Q: What is the target?

A: A Nitrospirillum protein containing a von Hippel-Lindau disease tumour suppressor beta domain. The site is a surface of beta strands bordered by loops.

Q: The target sequence is: MKYQVLRRSIMRKFAFFCALAFPLLSASYASAQQCDNQQEPSPQTRVKSGLSLQNTTNSQINVLWAGFDGVLTHYTTLQPKQTADFVTYVGHIWYLEAFTPSGAVCLGPIRPVQASACKMKISLQGGDFAYEQQGCQVE

The starting minibinder, 73 residues long, is: PPEPSDEELERVLRSAARAIPEAEAADPDHPIPFVRVVGGPSATNAGRPRNDASDDDWDRGSRYFSRLLELLQ

Computed backbone of the complex, before any changes:
């Protein structure tokens, strides 16, 4: 089924039972870092849309917009249990960032895909973002 | 707190709808002009378990925001 090889650590000795490379299930941590400050730029489109975010976590969540130069712009920090609504544009690119006890996490890109609101309910599961969404493209 | 009447709500949303294009025009490099923040620890949270009331708040807020987006079209 799945298999893995951790890395090529050369030269060492070999003990047979070390042939078992087992990658940690760190896939959920693949995005467990702050959002990079340089991202794909938001497009120039002006078709109005909305982004509606509900922070269901006990953490603060930074809400970031990728500008037309690709630099993330901080718009607000959602306190635990807060909801925020943004008038935005179809295809504009948003990120969420939190600093949890287990480390920083980033969610995005998030794009509204139609003129009605992109709605997201945000939680943390196992130290990573989890979400329910409607009207969004989330990668 | 009592819910706003439909008339009060419509008035507030129309006021917001007029302000948003002005804010967009004032800063074309950052055209995301409006943030509405609702809920949070001070609103309903005296030791509340997570999110039961926020599902109702979410649904109500979504209707209000959907109306705002309609007014902006």
């Amino acid at each position: 089924m799945k298999y893995q090889v951790l890395r090529r650590s050369i030269m060492r000795k070999f003990a047979f039972f070390c042939a078992l490379a087992f990658p940690l299930l760190s896939a959920s941590y693949a995005s467990a870092q702050q959002c990079d400050n340089q991202q794909e730029p938001s497009p120039q489109t002006r078709v109005k849309s909305g982004l509606s975010l509900q922070n269901t976590t006990n953490s603060q969540i930074n809400v970031l917009w990728a500008g037309f130069d690709g630099v993330l712009t901080h718009y607000t920090t959602l306190q635990p249990k807060q909801t925020a609504d943004f008038v935005t544009y179809v295809g504009h690119i948003w990120y969420l960032e939190a600093f949890t006890p287990s480390g920083a996490v980033c969610l995005g890109p998030i794009r509204p895909v139609q003129a009605s609101a992109c709605k997201m309910k945000i939680s943390l599961q196992g130290g990573d973002f989890a979400y329910e969404q409607q009207g969004c493209q989330v990668e | 707190p009592p819910e706003p009447s439909d008339e009060e709500l419509e008035r507030v949303l129309r006021s917001a709808a007029r302000a948003i294009p002005e804010a967009e025009a004032a800063d074309p490099d950052h055209p995301i002009p409006f943030v509405r923040v609702v809920g949070g620890p001070s609103a309903t949270n005296a030791g509340r378990p997570r999110n039961d009331a926020s599902d109702d708040d979410w649904d109500r807020g979504s209707r209000y925001f959907s109306r705002l987006l309609e007014l902006l079209q």

How do they meet?

A: The binder's first helix places Ile20 against target Val87, and Glu24 beside target Lys48 and Tyr89. A long loop follows, with Ile32 among aromatic target residues. The second helix lays Trp58, Phe65, Leu69 and Leu72 across the strands. All structures and effects here are computed, and none has been confirmed by experiment.

Q: If binder Arg36→Gln were made, would predicted binding suffer?

A: No, it would hold steady. The salt bridge with target Asp85 disappears, but the binder repositions, and Gln36 finds a backbone hydrogen bond with target Gln4 and contact with Leu6. These may compensate. The starting design stays.

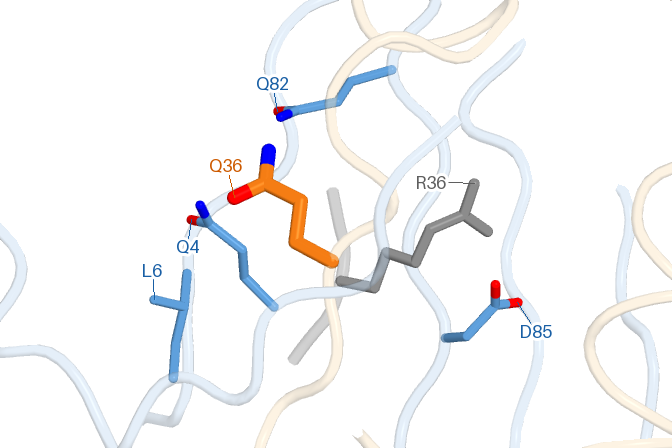
Binder Arg36→Gln near target Gln4, Leu6, Gln82 and Asp85, with the old side chain gray, the new one orange and target residues blue. Dashes in these pictures mark polar contacts in a single prediction; the discussion ignores those that don't recur across predictions.

Q: Could Ile32→Asp give the binder a tighter hold?

A: No, the modelled hold stays similar. Ile32 touches target Trp65, Tyr75, Thr88, Tyr89 and Trp94, whereas charged Asp32 keeps only Trp65. The binder resettles, and new contacts from its Pro28, His30 and Pro33 may offset the loss. The edit is not kept.

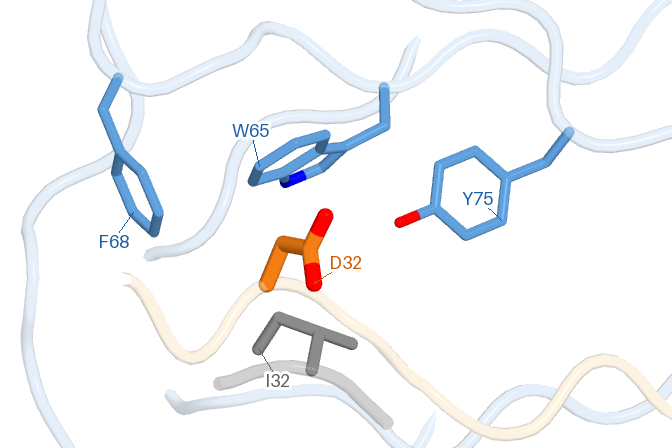
Ile32→Asp by target Trp65, Phe68 and Tyr75, with the old binder overlaid on the new pose.

Q: Does Val38→His reduce binding?

A: No, predicted binding holds. Val38 has no consistent partner, while His38 touches and hydrogen-bonds to target Thr83. The pose also changes, separating binder Ile32 from target Tyr89, so gains and losses may cancel. Valine stays.

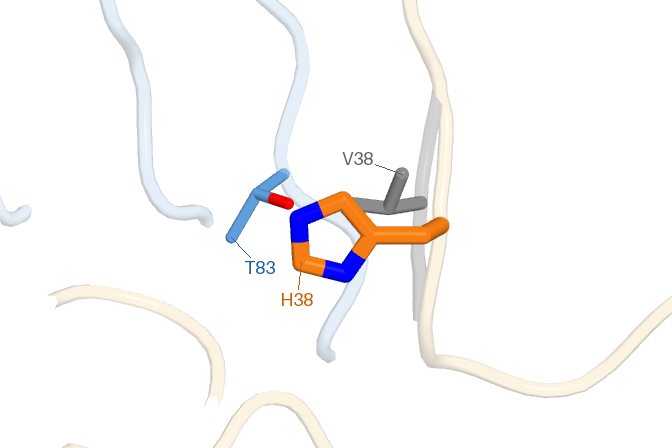
Val38→His beside target Thr83.

Q: What does Pro28→Arg do to affinity?

A: Nothing meaningful in the prediction. Pro28 only grazes target Phe68, and Arg28 finds no lasting partner as the binder shifts. Little side-chain contact seems to be at stake, and proline stays.

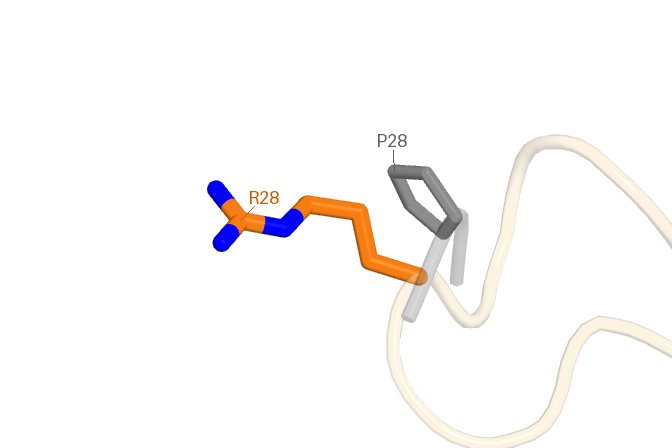
Pro28→Arg, with no target residue close enough to be drawn.

Q: Would binding suffer with His30→Glu?

A: No, it is expected to hold steady. His30 brushes target Trp65, Thr73 and Tyr75, while Glu30 engages nothing consistently. The adjusted pose adds a salt bridge from binder Glu24 to target Arg46, to no net benefit. The starting design remains the best design so far.

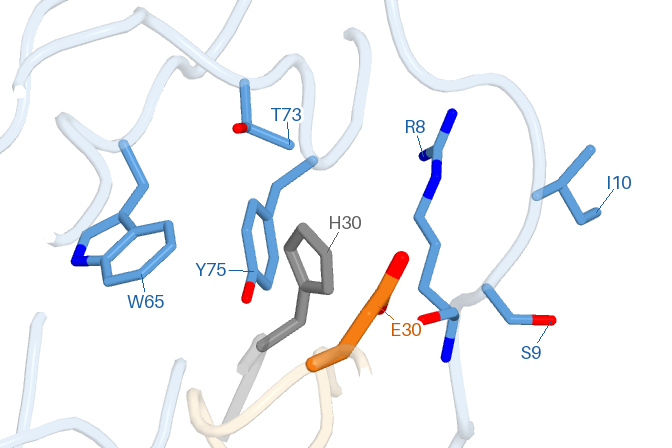
His30→Glu with target Arg8, Ser9, Ile10, Trp65, Thr73 and Tyr75.

Q: Could Leu68→Trp tighten the hold?

A: No, the predicted hold is looser. The large indole rests against target Val87, which leucine hardly reaches, but the binder moves and its Glu24 loses both target Lys48 and Tyr89. The extra bulk may displace more than it contributes, so leucine stays.

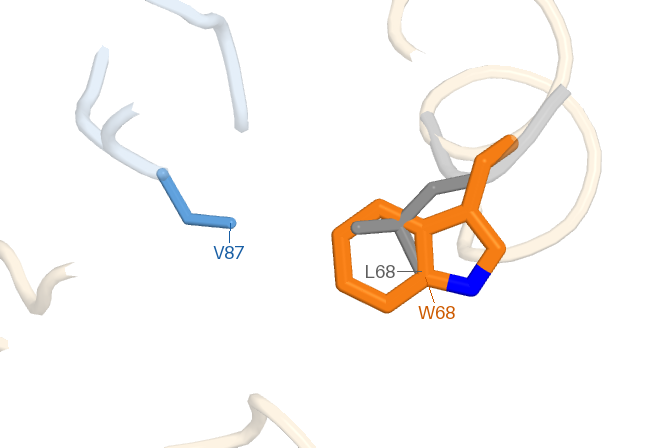
Leu68→Trp beside target Val87.

Q: Does Phe65→Asp reduce binding?

A: Yes, predicted binding falls sharply. Binder Phe65 covers target Gly50, Ser52, Asp85, Phe86, Val87 and Ala117. With aspartate, the complex has no reliable modelled arrangement. Removing a broad nonpolar ring and putting a negative charge near target Asp85 could both contribute. Phenylalanine stays.

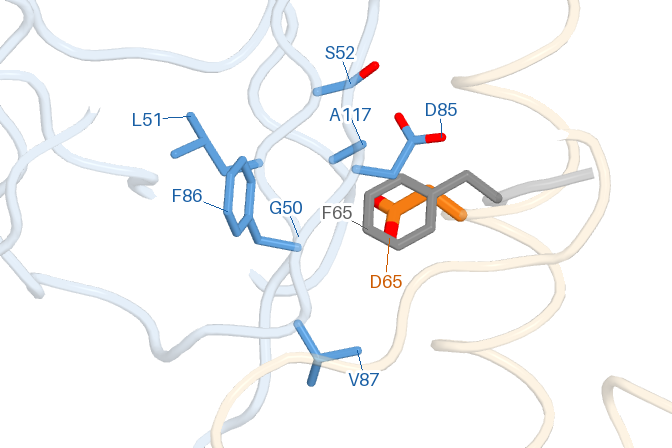
Phe65→Asp among target Gly50, Leu51, Ser52, Asp85, Phe86, Val87 and Ala117.

Q: What does Phe34→Pro do to affinity?

A: It raises predicted affinity greatly. Phe34 merely skims target Asp85, Phe86 and Val87. In a rearranged pose, Pro34 nestles among target Trp65, Tyr75, Thr88, His92 and Trp94, and its backbone hydrogen-bonds to Tyr75. Binder Pro28 also gains a backbone hydrogen bond to target Arg46.

Proline's compact ring suits aromatic surroundings, and its restricted backbone may help shape the loop. This becomes the best design so far, and the next candidates build on it.

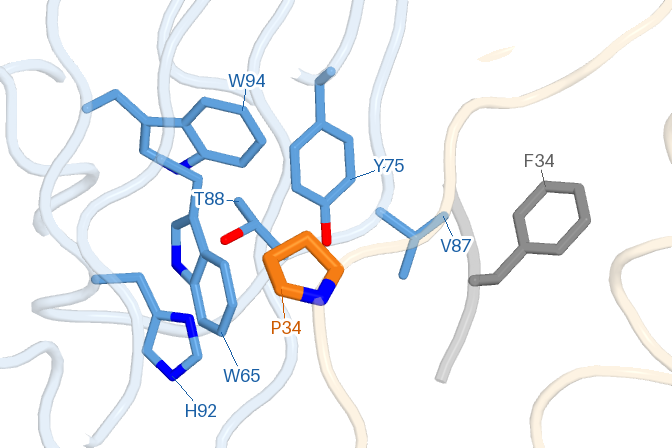
Phe34→Pro with target Trp65, Tyr75, Val87, Thr88, His92 and Trp94, the old binder overlaid on the new pose.

Q: If Ser66→Asn were made, would binding suffer?

A: Yes, in the prediction it would. Ser66 has no regular partner, and Asn66 adds a hydrogen bond to the backbone of target Ala117, but binder Asp55 loses its bond to target Gln54. That exchange does not clearly explain the decline. Serine stays.

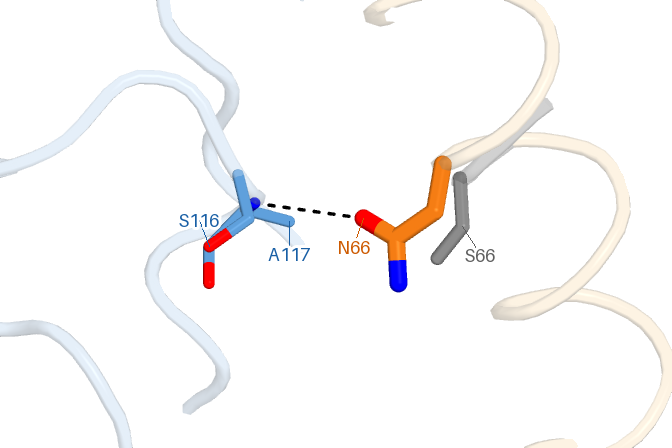
Ser66→Asn near target Ser116 and Ala117.

Q: With Pro34 in place, could Arg36→Gln give a tighter hold?

A: No, a much looser one is predicted. Arg36 now lies against target Thr76 and Phe86 and hydrogen-bonds to Thr76. The shorter glutamine keeps both contacts but loses the bond. The same edit is neutral in the starting design, which suggests that arginine's value depends on how the loop sits. Arginine stays.

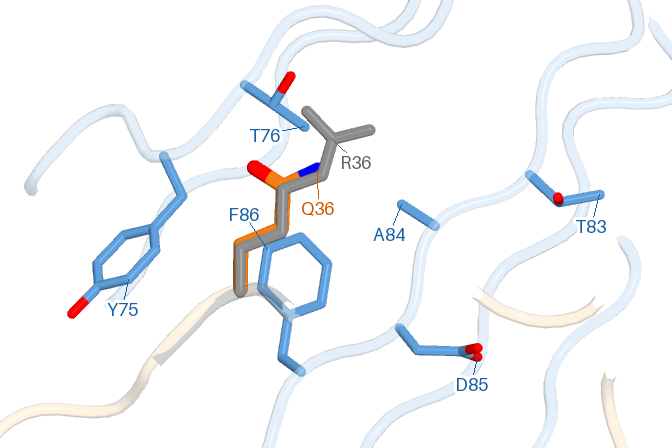
Arg36→Gln with target Tyr75, Thr76, Thr83, Ala84, Asp85 and Phe86.

Q: Does Val35→Ile reduce binding?

A: Yes, it reduces modelled binding. Both residues make a backbone hydrogen bond with target Val87, so the added methyl group brings no new partner. Binder Ile32 loses target Tyr89, perhaps because the larger side chain nudges the loop. Valine stays.

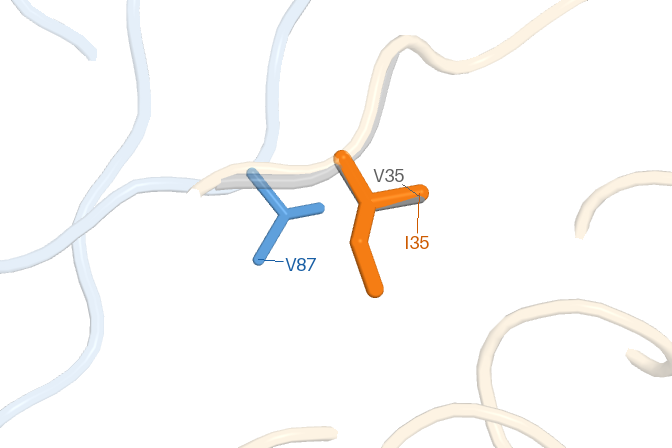
Val35→Ile beside target Val87.

Q: What does Asp55→Thr do to affinity?

A: Nothing meaningful; predicted affinity holds steady. Asp55 hydrogen-bonds to target Gln54 and forms a salt bridge with Lys121, and Thr55 does neither. Water competes well for polar groups, which may be why these links count for little. The edit is not carried forward.

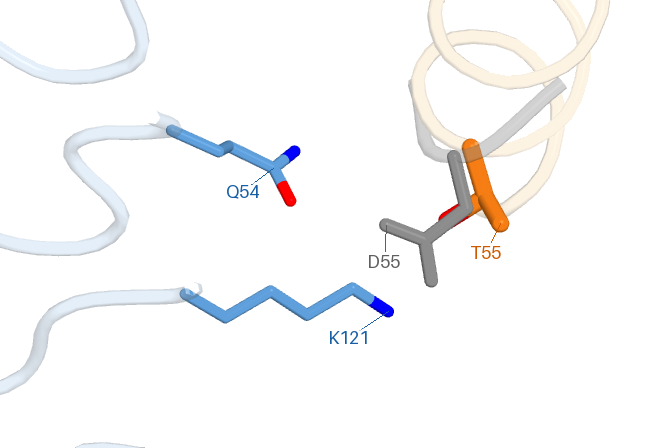
Asp55→Thr near target Gln54 and Lys121.

Q: Would binding suffer with Pro33→Ile?

A: Yes, it is expected to. Pro33 leans on target Trp65, whereas Ile33 makes a backbone hydrogen bond with target Val87 in an altered pose. Binder Pro34 loses Trp65 too, and binder Pro28 loses target Arg46. Proline may be helping to set the loop's shape, and it stays.

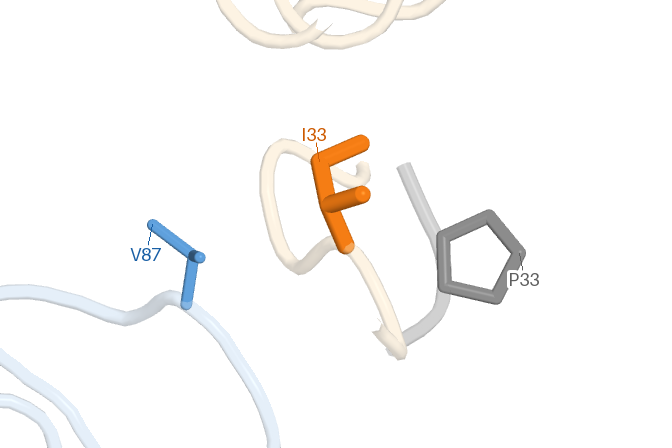
Pro33→Ile near target Val87, with the old binder overlaid on the new pose.

Q: Could Ala46→Gln strengthen the hold?

A: No, the computed hold stays similar. Ala46 just brushes target Gln82, and the longer glutamine finds no stable partner. Binder Asp52 gains target Lys81 while binder Ser42 loses target Thr83. This position looks peripheral, and alanine stays.

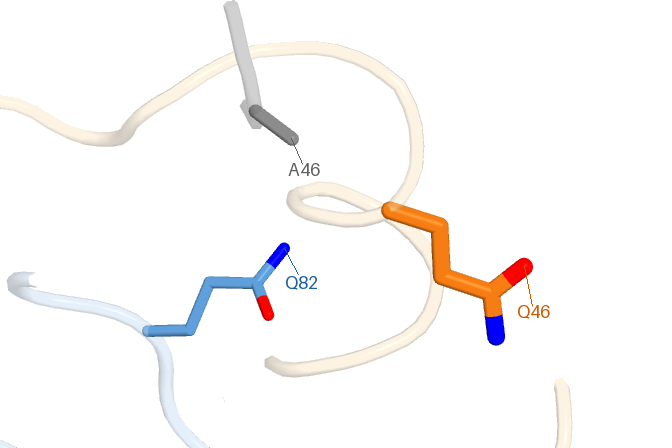
Ala46→Gln near target Gln82, with the old binder overlaid on the new pose.

Q: Does Gly61→Arg reduce binding?

A: No, it increases predicted binding. Glycine has no side chain to offer, while Arg61 reaches from the second helix to hydrogen-bond with target Thr83. Replacing flexible glycine may also steady the helix. This candidate, carrying Pro34 and Arg61, becomes the best design so far.

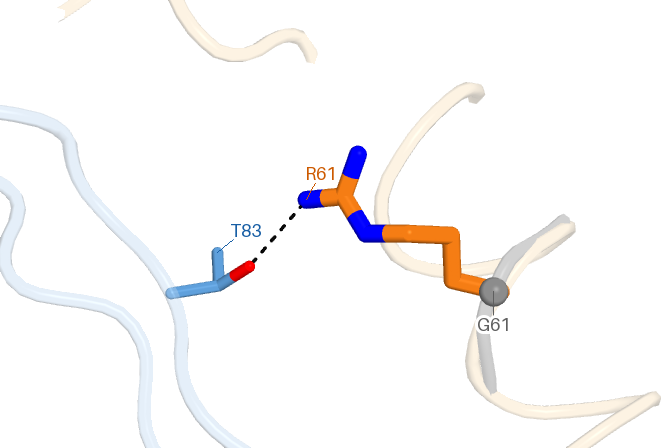
Gly61→Arg beside target Thr83.

Q: What does Val37→Leu do to affinity?

A: It lowers predicted affinity considerably. Leu37 keeps valine's backbone hydrogen bond and contact with target Asp85, and also reaches target Val87. However, binder Arg61 loses its bond to target Thr83. Leucine may crowd its neighbours, and it generally favors an extended backbone less than valine does. Valine stays.

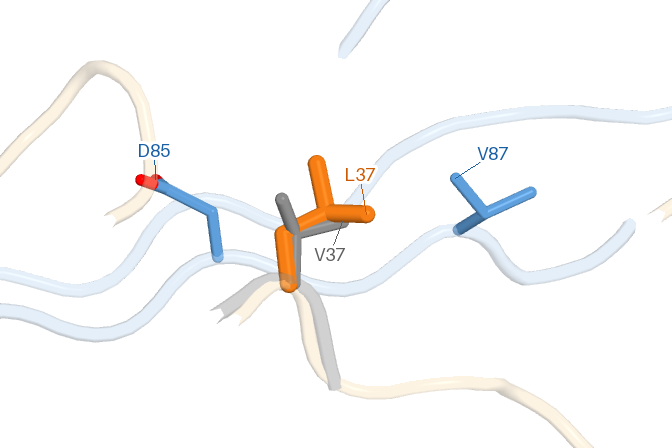
Val37→Leu with target Asp85 and Val87.

Q: If Pro33→Arg were made, would binding suffer?

A: Yes, modelled binding would suffer. Arg33 still touches target Trp65, and binder His30 gains a backbone hydrogen bond to target Arg46, but binder Val37 loses its packing against target Asp85. With both isoleucine and arginine faring worse, proline's backbone constraint is a plausible common factor. Proline stays.

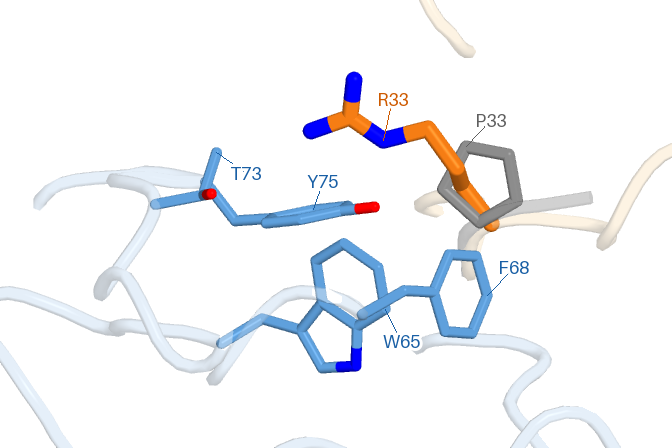
Pro33→Arg with target Trp65, Phe68, Thr73 and Tyr75.

Q: With Pro34 and Arg61 present, could Ile32→Asp tighten the hold?

A: No, the predicted hold is far looser. Either residue touches target Tyr89, but with aspartate, binder Glu24 loses target Lys48 and Tyr89, and binder Arg61 loses target Thr83. The new charge may disturb the like-charged Glu24. The starting design tolerates this edit by resettling, so the cost seems specific to this arrangement. Isoleucine stays.

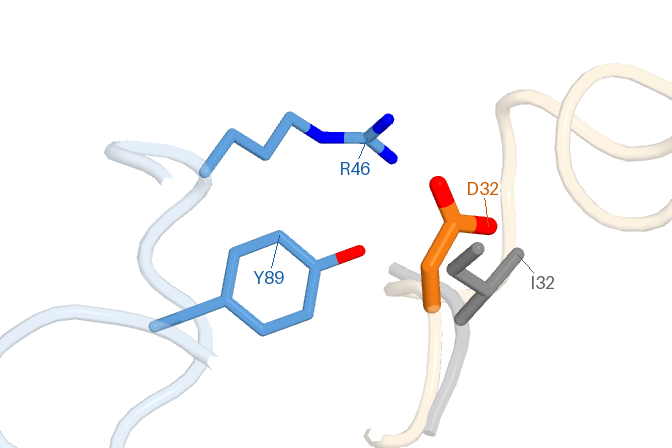
Ile32→Asp near target Arg46 and Tyr89.

Q: Which design is best overall?

A: The one combining Phe34→Pro and Gly61→Arg. It is predicted to bind far better than the start, with a confidently modelled interface.

Its sequence is: PPEPSDEELERVLRSAARAIPEAEAADPDHPIPPVRVVGGPSATNAGRPRNDASDDDWDRRSRYFSRLLELLQ

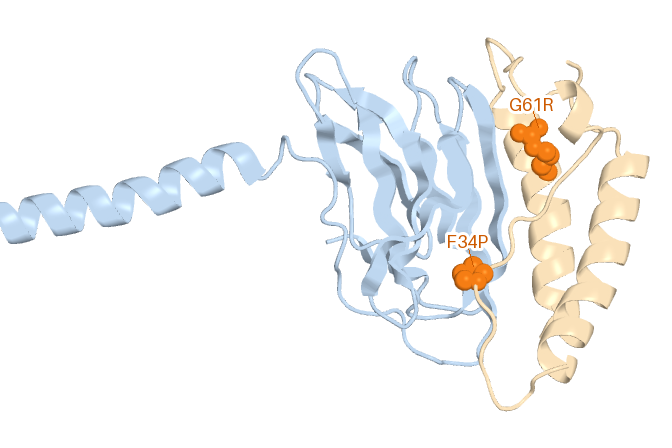
The whole final complex, with the target pale blue, the binder pale orange and side chains that differ from the start as orange spheres.

Q: What does this target want from a binder?

A: The predictions favor a loop with proline at binder position 34, seated among target Trp65, Tyr75 and Trp94, and another proline at 33. Valines at 35 and 37 pair with the target backbone at Val87 and Asp85. In that arrangement, position 36 prefers arginine reaching target Thr76, and position 32 prefers nonpolar isoleucine to aspartate beside target Tyr89.

On the second helix, they favor a broad nonpolar ring at 65 and arginine at 61 reaching target Thr83. Binder Ile20, Glu24, Trp58, Leu69 and Leu72 also line the interface, though no edit tests them directly.

The changes to avoid are aspartate at 65, aspartate at 32 once the loop is seated, and the larger residues tried at 35, 37, 66 and 68. Above all, the predictions favor preserving the fit of the whole interface, since an edit can add a contact and still cost predicted affinity.